Designing a minibinder against a DUF4440 protein

The target is a DUF4440 domain-containing protein from Chloroflexota, and the sequence used here may be just one domain of it. Its binding site spans helices, strands and loops, and mixes aromatic and aliphatic side chains with polar and charged ones.

Target sequence: MNRRHSRQNATFWLARLNCDVAALVRLMADEAVQINSVGRVVSKAEVIASFDSSERHWDETHSNDFRVRVYDETTVVIGPWQARGVNTGQTFEYSARYLSVWIWRDGRWQMTVDQSTDIT

Starting minibinder, 91 residues: SSERKLYELSAEEVAERLMESEDPLEFIEEYADDVVEHIEDAEEFIDQFIKALQLLSLLKKINFPGYDEVVEILEKHFSKKQGELAGMLSN

Modelled complex:
């Protein structure tokens, strides 16, 4: 039962892309950091705050080649992602490779680090 | 037709089924198909993805012989479903 206009609410990558704050809060560890494409370290609170920005528009993504590597209670997810969207009526394309680190804690997997690098 | 709903199994139950199966790779394919067919939105995707991470963690701990193949199967199904929920075609 999903009545939240829900086509934007998939995974961490989709939640981030689609500005789904509730999903991000649920997925991210409290101490989580994101390293953005220009190398800046962004806290969980800053990531959530940035989702109120009016500069981000809905994007389409696809990834059918991400990889998962489990190391005990730590899991690394690596994959390409590509996005196409509309920004002020103009289409754009964006490609990146991401790396996410998850830990098993408090009975759930939590993302503690996310990093993406632009592919130009 | 079975009344068993594979997507409702816990990570522990899926791991047990894999260890008991005569063809575990066929089972995990059926499981993955049922999971992604069940997923209708991001909340369901997130729940099932997190359960899949737990399943992989359990299988890794017991040194499951087909672990790498299970990883590949889950990666493929979840990657494709993620793209579908985002509204993009995989290609």
């Amino acid at each position: 039962m999903n009545r939240r206009h829900s086509r934007q609410n998939a995974t961490f990558w989709l939640a981030r892309l689609n500005c789904d704050v509730a999903a991000l809060v649920r997925l991210m560890a409290d101490e989580a950091v994101q390293i953005n494409s220009v190398g800046r370290v962004v806290s969980k609170a800053e990531v959530i705050a940035s989702f109120d920005s009016s500069e981000r528009h809905w994007d389409e993504t696809h990834s059918n080649d991400f990889r998962v590597r489990v190391y005990d209670e730590t899991t690394v997810v690596i994959g390409p992602w590509q996005a196409r969207g509309v920004n002020t009526g103009q289409t754009f394309e964006y490609s990146a490779r991401y790396l996410s680190v998850w830990i098993w804690r408090d009975g759930r997997w939590q993302m503690t680090v996310d990093q993406s690098t632009d592919i130009t | 037709s079975s009344e068993r709903k594979l997507y409702e199994l816990s990570a522990e139950e899926v791991a047990e089924r894999l260890m008991e199966s005569e063809d575990p790779l066929e089972f995990i394919e059926e499981y993955a198909d049922d999971v992604v067919e069940h997923i209708e939105d991001a909340e369901e995707f997130i729940d099932q993805f997190i359960k899949a991470l737990q399943l992989l963690s359990l299988l890794k701990k017991i040194n499951f012989p087909g672990y790498d193949e299970v990883v590949e199967i889950l990666e493929k199904h979840f990657s494709k479903k993620q793209g579908e929920l985002a509204g993009m075609l995989s290609n």

The binder meets this site with its helices 3 and 4. All structures and binding effects described here are computed, and only experiments could confirm them. Each round makes one change to the current lead, the best design so far.

In round 1, does Q82→L improve predicted binding over the starting design? Yes, and the variant becomes the current lead. In helix 4, the glutamine lies against target L14, whereas the leucine reaches target F12, R16 and F66. Binder A42 and I46 also pick up target L17. A nonpolar side chain probably suits these largely hydrophobic surroundings better than an amide does.

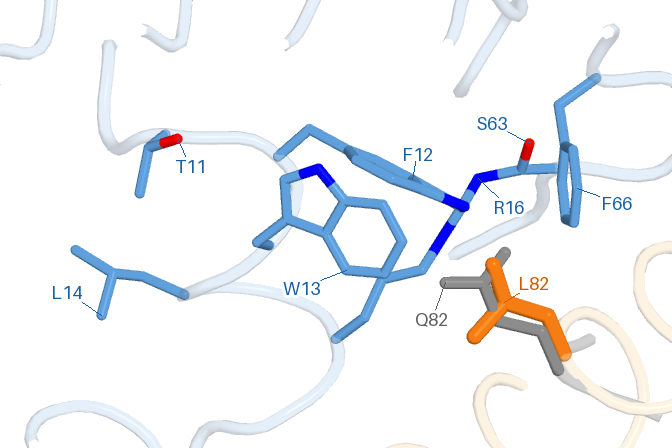
Q82→L near target F12, L14, R16 and F66, with the old side chain gray, the new one orange and target residues blue. Throughout, dashed lines are the polar contacts of just the one model drawn; only those that persist from model to model count as bonds in the text.

How should the G83→S variant of round 2 rank against the current lead? About level in predicted binding, so it is not kept. The helix 4 glycine only grazes target T61 and S63. Serine forms hydrogen bonds to target N64 and the S63 backbone, but binder L82 loses target F12. The new bonds may do little more than replace bonds to water.

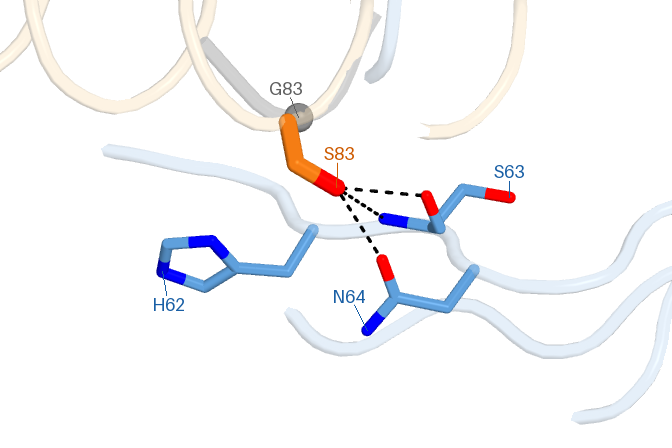
G83→S beside target H62, S63 and N64.

What does A52→M do to binding in round 3? It is predicted to enhance binding, and is carried forward. Alanine at this helix 3 position makes no consistent contact, while the longer methionine reaches target F66, plausibly covering more of the ring. Elsewhere, binder S57 recovers its starting contacts with target D72 and W109, and binder L82 loses target F12.

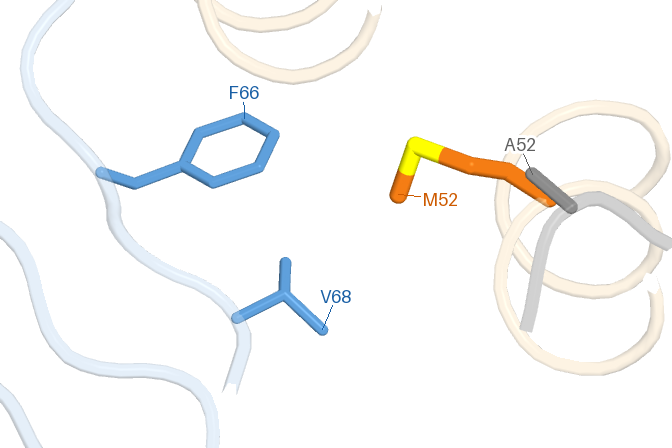
A52→M with target F66 and V68.

Would I50→A, in round 4, be expected to raise or lower binding? Lower it, most likely, so isoleucine stays. From helix 3 it rests against target L27, W102 and W109, of which alanine retains only W109. Binder L53 gains target T75, while binder S57 loses target W109. The small methyl group probably leaves a hydrophobic space underfilled.

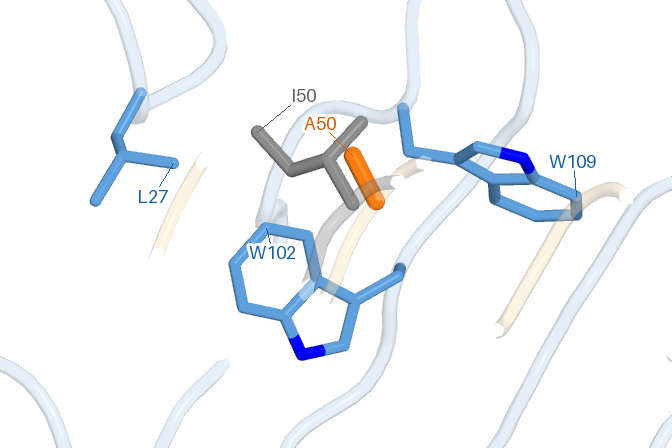
I50→A with target L27, W102 and W109.

Gain, loss or no change from S57→R in round 5? Essentially no change is predicted, and the lead stands. The helix 3 serine bonds to the backbone of target D72 and touches W109. Arginine gives up that hydrogen bond, lies along target W104 and W109, and forms a salt bridge with E73. Binder I46 gains target C19 as binder K60 loses target V70, and the exchanges seem to cancel.

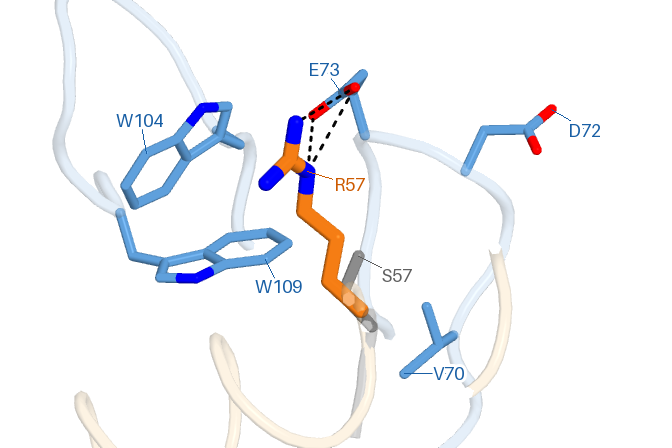
S57→R among target D72, E73, W104 and W109.

Does the I50→R version in round 6 bind better than the current lead? No, predicted binding declines, and the change is dropped. Isoleucine's packing against target L27, W102 and W109 gives way to hydrogen bonds with the backbone of target R26 and W109. The new positive charge also sits near target R26 and R108, so repulsion may add to the cost of the lost nonpolar fit.

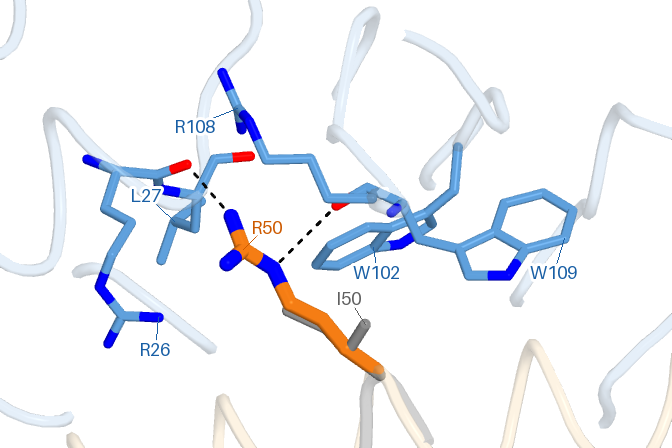
I50→R among target R26, L27, W102, R108 and W109.

Where does the E75→K variant of round 7 rank? Far below the current lead in predicted binding. The helix 4 glutamate forms a salt bridge with target R67 and a hydrogen bond to the V68 backbone. Lysine turns instead to target F66 and pairs with D65, while binder K60 and S79 lose their bonds to the target backbone. The substitute salt bridge apparently cannot make up for this disrupted network.

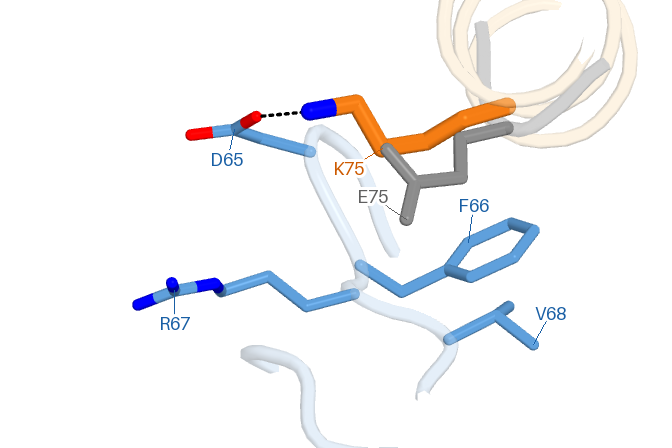
E75→K beside target D65, F66, R67 and V68.

What effect does L53→K have in round 8? It is predicted to impair binding severely, and is discarded. The helix 3 leucine sits against target W102 and W109. The lysine variant cannot be placed reliably on the target, so its contacts are unknown, but burying a charge against these tryptophans is a likely cost.

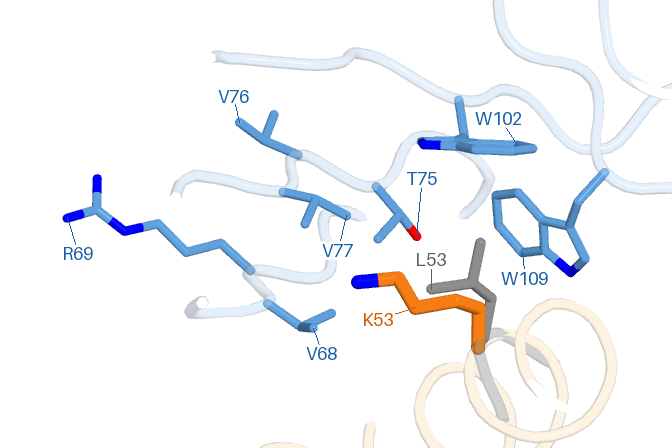
L53→K laid onto the earlier design's pose, near target V68, V77, W102 and W109.

Should Y67→V, in round 9, raise or lower binding? It is expected to lower it, so tyrosine remains. This helix 4 residue only brushes target V70, and valine has no lasting contact. Binder K60 loses its bond to the target V70 backbone, and binder S90 loses target D59. The direct contacts explain little, though the ring may help support the binder's own shape.

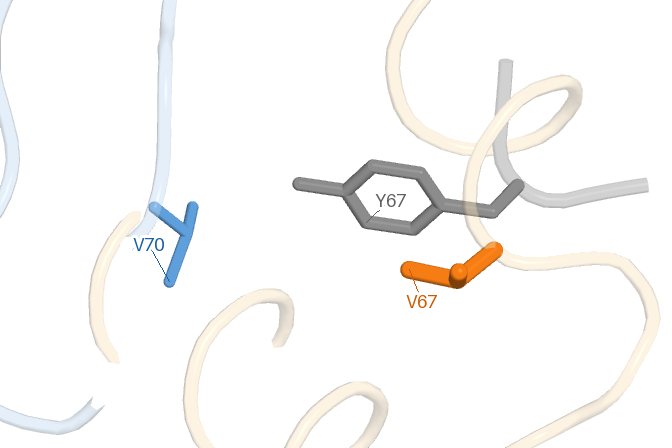
Y67→V near target V70.

Is F49→Y in round 10 a gain, a loss or neither? A predicted loss, leaving the lead as it is. The helix 3 phenylalanine nestles among target W13, F66, V77 and W102. Tyrosine keeps the aromatic partners but loses V77, although binder I46 gains target C19. Its added hydroxyl may be too polar or too bulky for this spot.

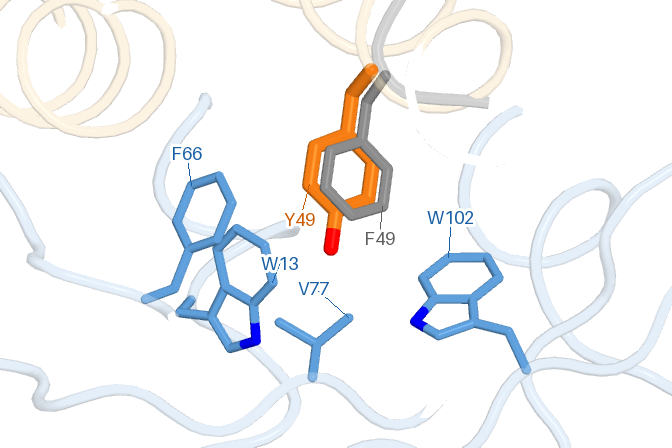
F49→Y among target W13, F66, V77 and W102.

Does I50→Y improve on the current lead in round 11? No, computed binding declines sharply. Tyrosine keeps isoleucine's contacts with target L27 and W109 but misses W102. Binder F49 also loses target V77, and binder S57 loses target W109. Taken with alanine and arginine, this suggests that the position needs a nonpolar side chain of about isoleucine's size and shape.

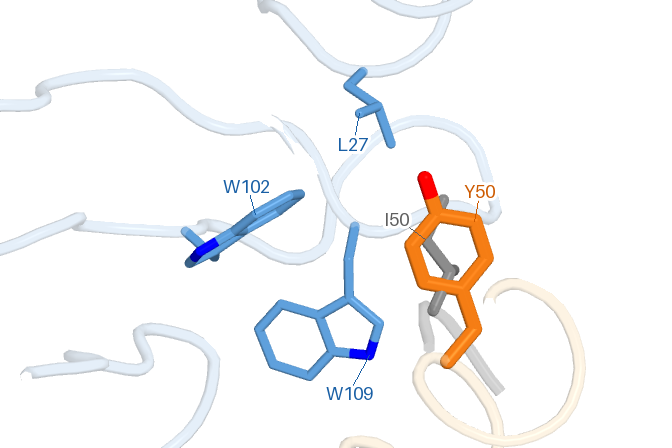
I50→Y with target L27, W102 and W109.

How does the Q54→R variant of round 12 rank? Below the current lead in modelled binding. Both side chains reach from helix 3 to target W104, but only glutamine forms a hydrogen bond to target W109. Its amide can accept as well as donate such bonds, and the longer arginine, a donor only, probably cannot reproduce the arrangement.

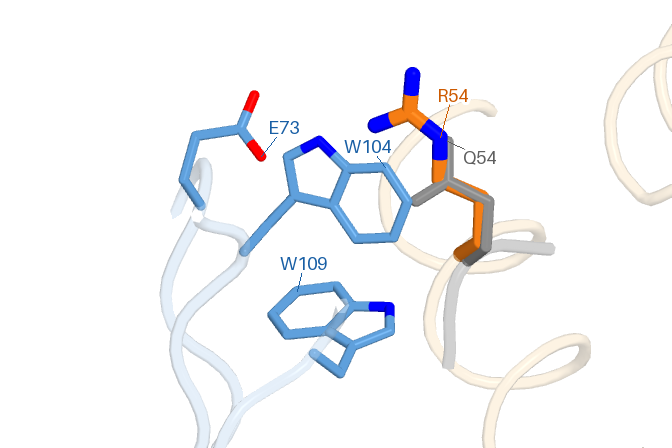
Q54→R near target E73, W104 and W109.

What does S79→M do in round 13? It greatly weakens predicted binding and is set aside. The helix 4 serine fits against target N64 and F66 and bonds to the F66 backbone. Methionine touches both, plus target S63, but lacks the hydroxyl for that bond, and binder S57 loses its bond to target D72. Despite new contacts from binder I46 and S90, the larger side chain seems to disturb a close fit.

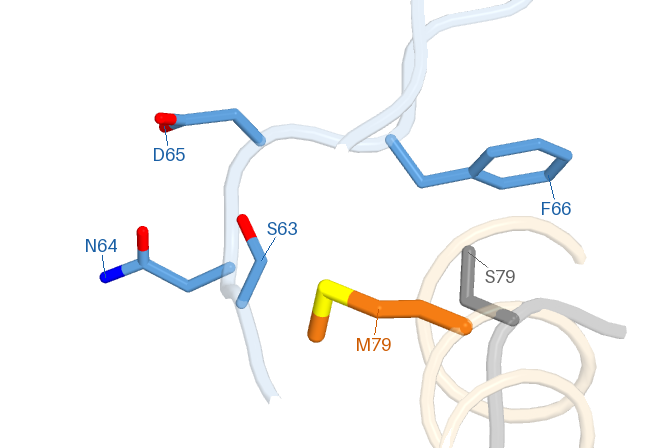
S79→M beside target S63, N64, D65 and F66.

Would S57→G be expected to raise or lower binding in round 14? Lower it, most likely by a wide margin, so serine stays. Glycine gives up target D72 and W109 and hardly reaches V70, while binder M52 and K60 stop packing against target F66 and V70, respectively. Since arginine is tolerated here, the trouble may be the absence of any side chain against W109, along with glycine's tendency to loosen a helix.

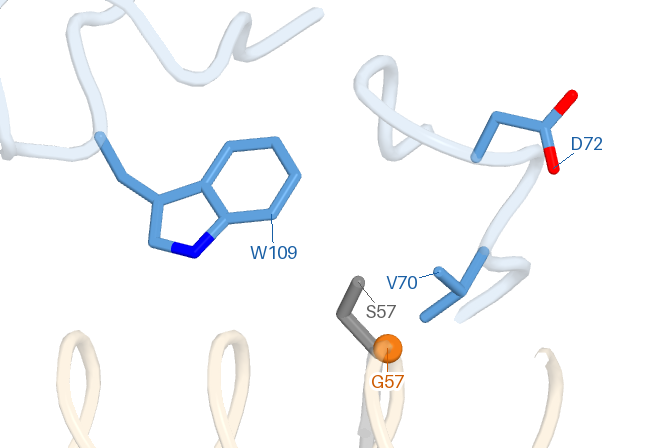
S57→G with target V70, D72 and W109.

Gain, loss or no change from L56→M in round 15? A predicted gain, and this variant becomes the current lead. Both residues meet target V68 from helix 3, so the local contacts do not explain the result. Farther along that helix, binder E43 and I46 gain target C19, and binder F45 gains target L14. The flexible methionine may let the helix settle more closely.

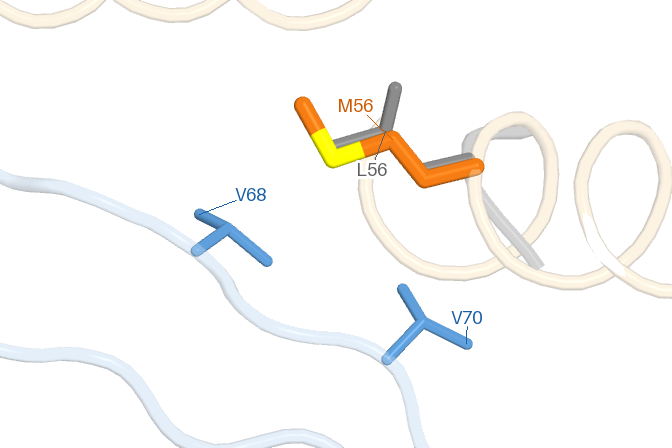
L56→M near target V68 and V70.

In round 16, does A42→G improve binding? No, predicted binding is on a par with the current lead, and alanine is retained. Its methyl group in helix 3 touches target L17 and C19, which glycine only skims. Binder F45 gains target L17, perhaps making up the difference.

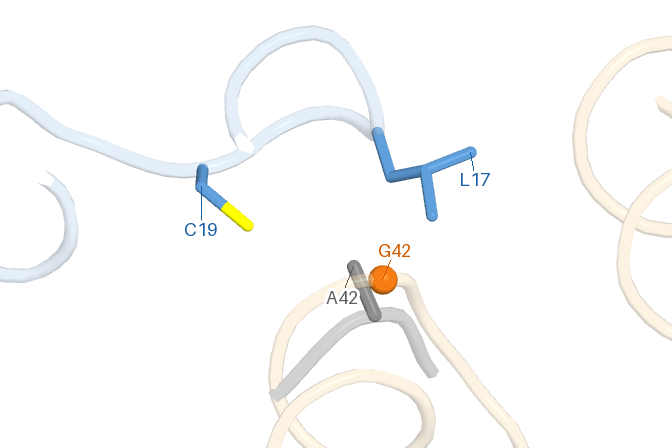
A42→G beside target L17 and C19.

How should G83→S rank in round 17, now that the lead carries M52 and M56? Level again in predicted binding, so it is not adopted. Glycine here makes only glancing contact with target H62 and N64, while serine bonds to the backbone of target S63 and N64. In both backgrounds, the added hydrogen bonds appear to bring no net benefit.

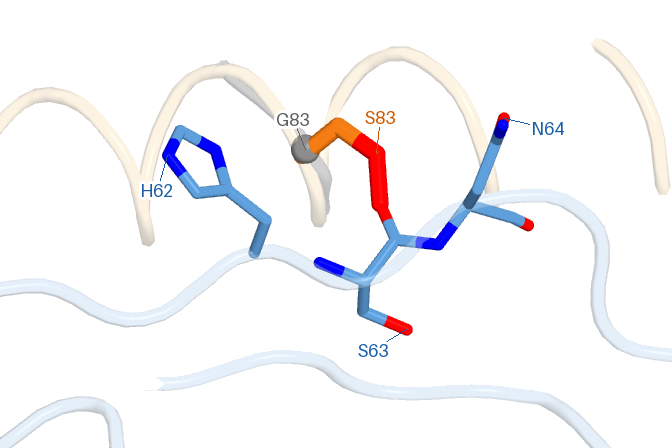
G83→S with target H62, S63 and N64.

The best design overall carries A52→M/L56→M/Q82→L. It is predicted to bind far better than the starting design, and its interface is modelled with confidence.

Final sequence: SSERKLYELSAEEVAERLMESEDPLEFIEEYADDVVEHIEDAEEFIDQFIKMLQLMSLLKKINFPGYDEVVEILEKHFSKKLGELAGMLSN

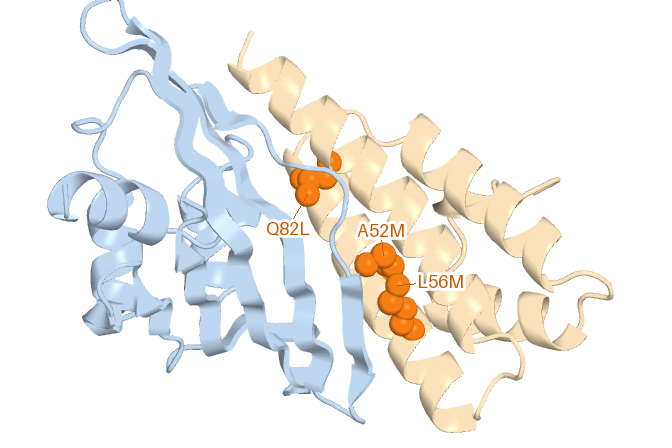
The whole final complex, with the target pale blue, the binder pale orange and the side chains of A52→M/L56→M/Q82→L as orange spheres.

The predictions favor a binder with a closely fitted hydrophobic face. On helix 3, F49, I50 and L53 together cover target L27, F66, V68, V77, W102 and W109, with a plain aromatic ring preferred at 49 and medium-sized aliphatic side chains at 50 and 53. Methionine is favored at binder positions 52 and 56, against target F66 and V68, and leucine at 82, which in the final model meets target W13, L17 and F66.

Around that face, the predictions favor particular polar partners: binder E75 for target R67 and the V68 backbone, the small binder S79 for the target F66 backbone, and binder Q54 for target W109. Binder position 57 accepts serine or arginine, both of which reach target W109, and position 67 does better with tyrosine than valine. Glycine at binder position 42 and serine at 83 make little difference. The binder changes to avoid, according to the models, are positive charge at 50, 53, 54 or 75, a tiny or bulky residue at 50, a ring hydroxyl at 49, a long nonpolar side chain at 79 and glycine at 57.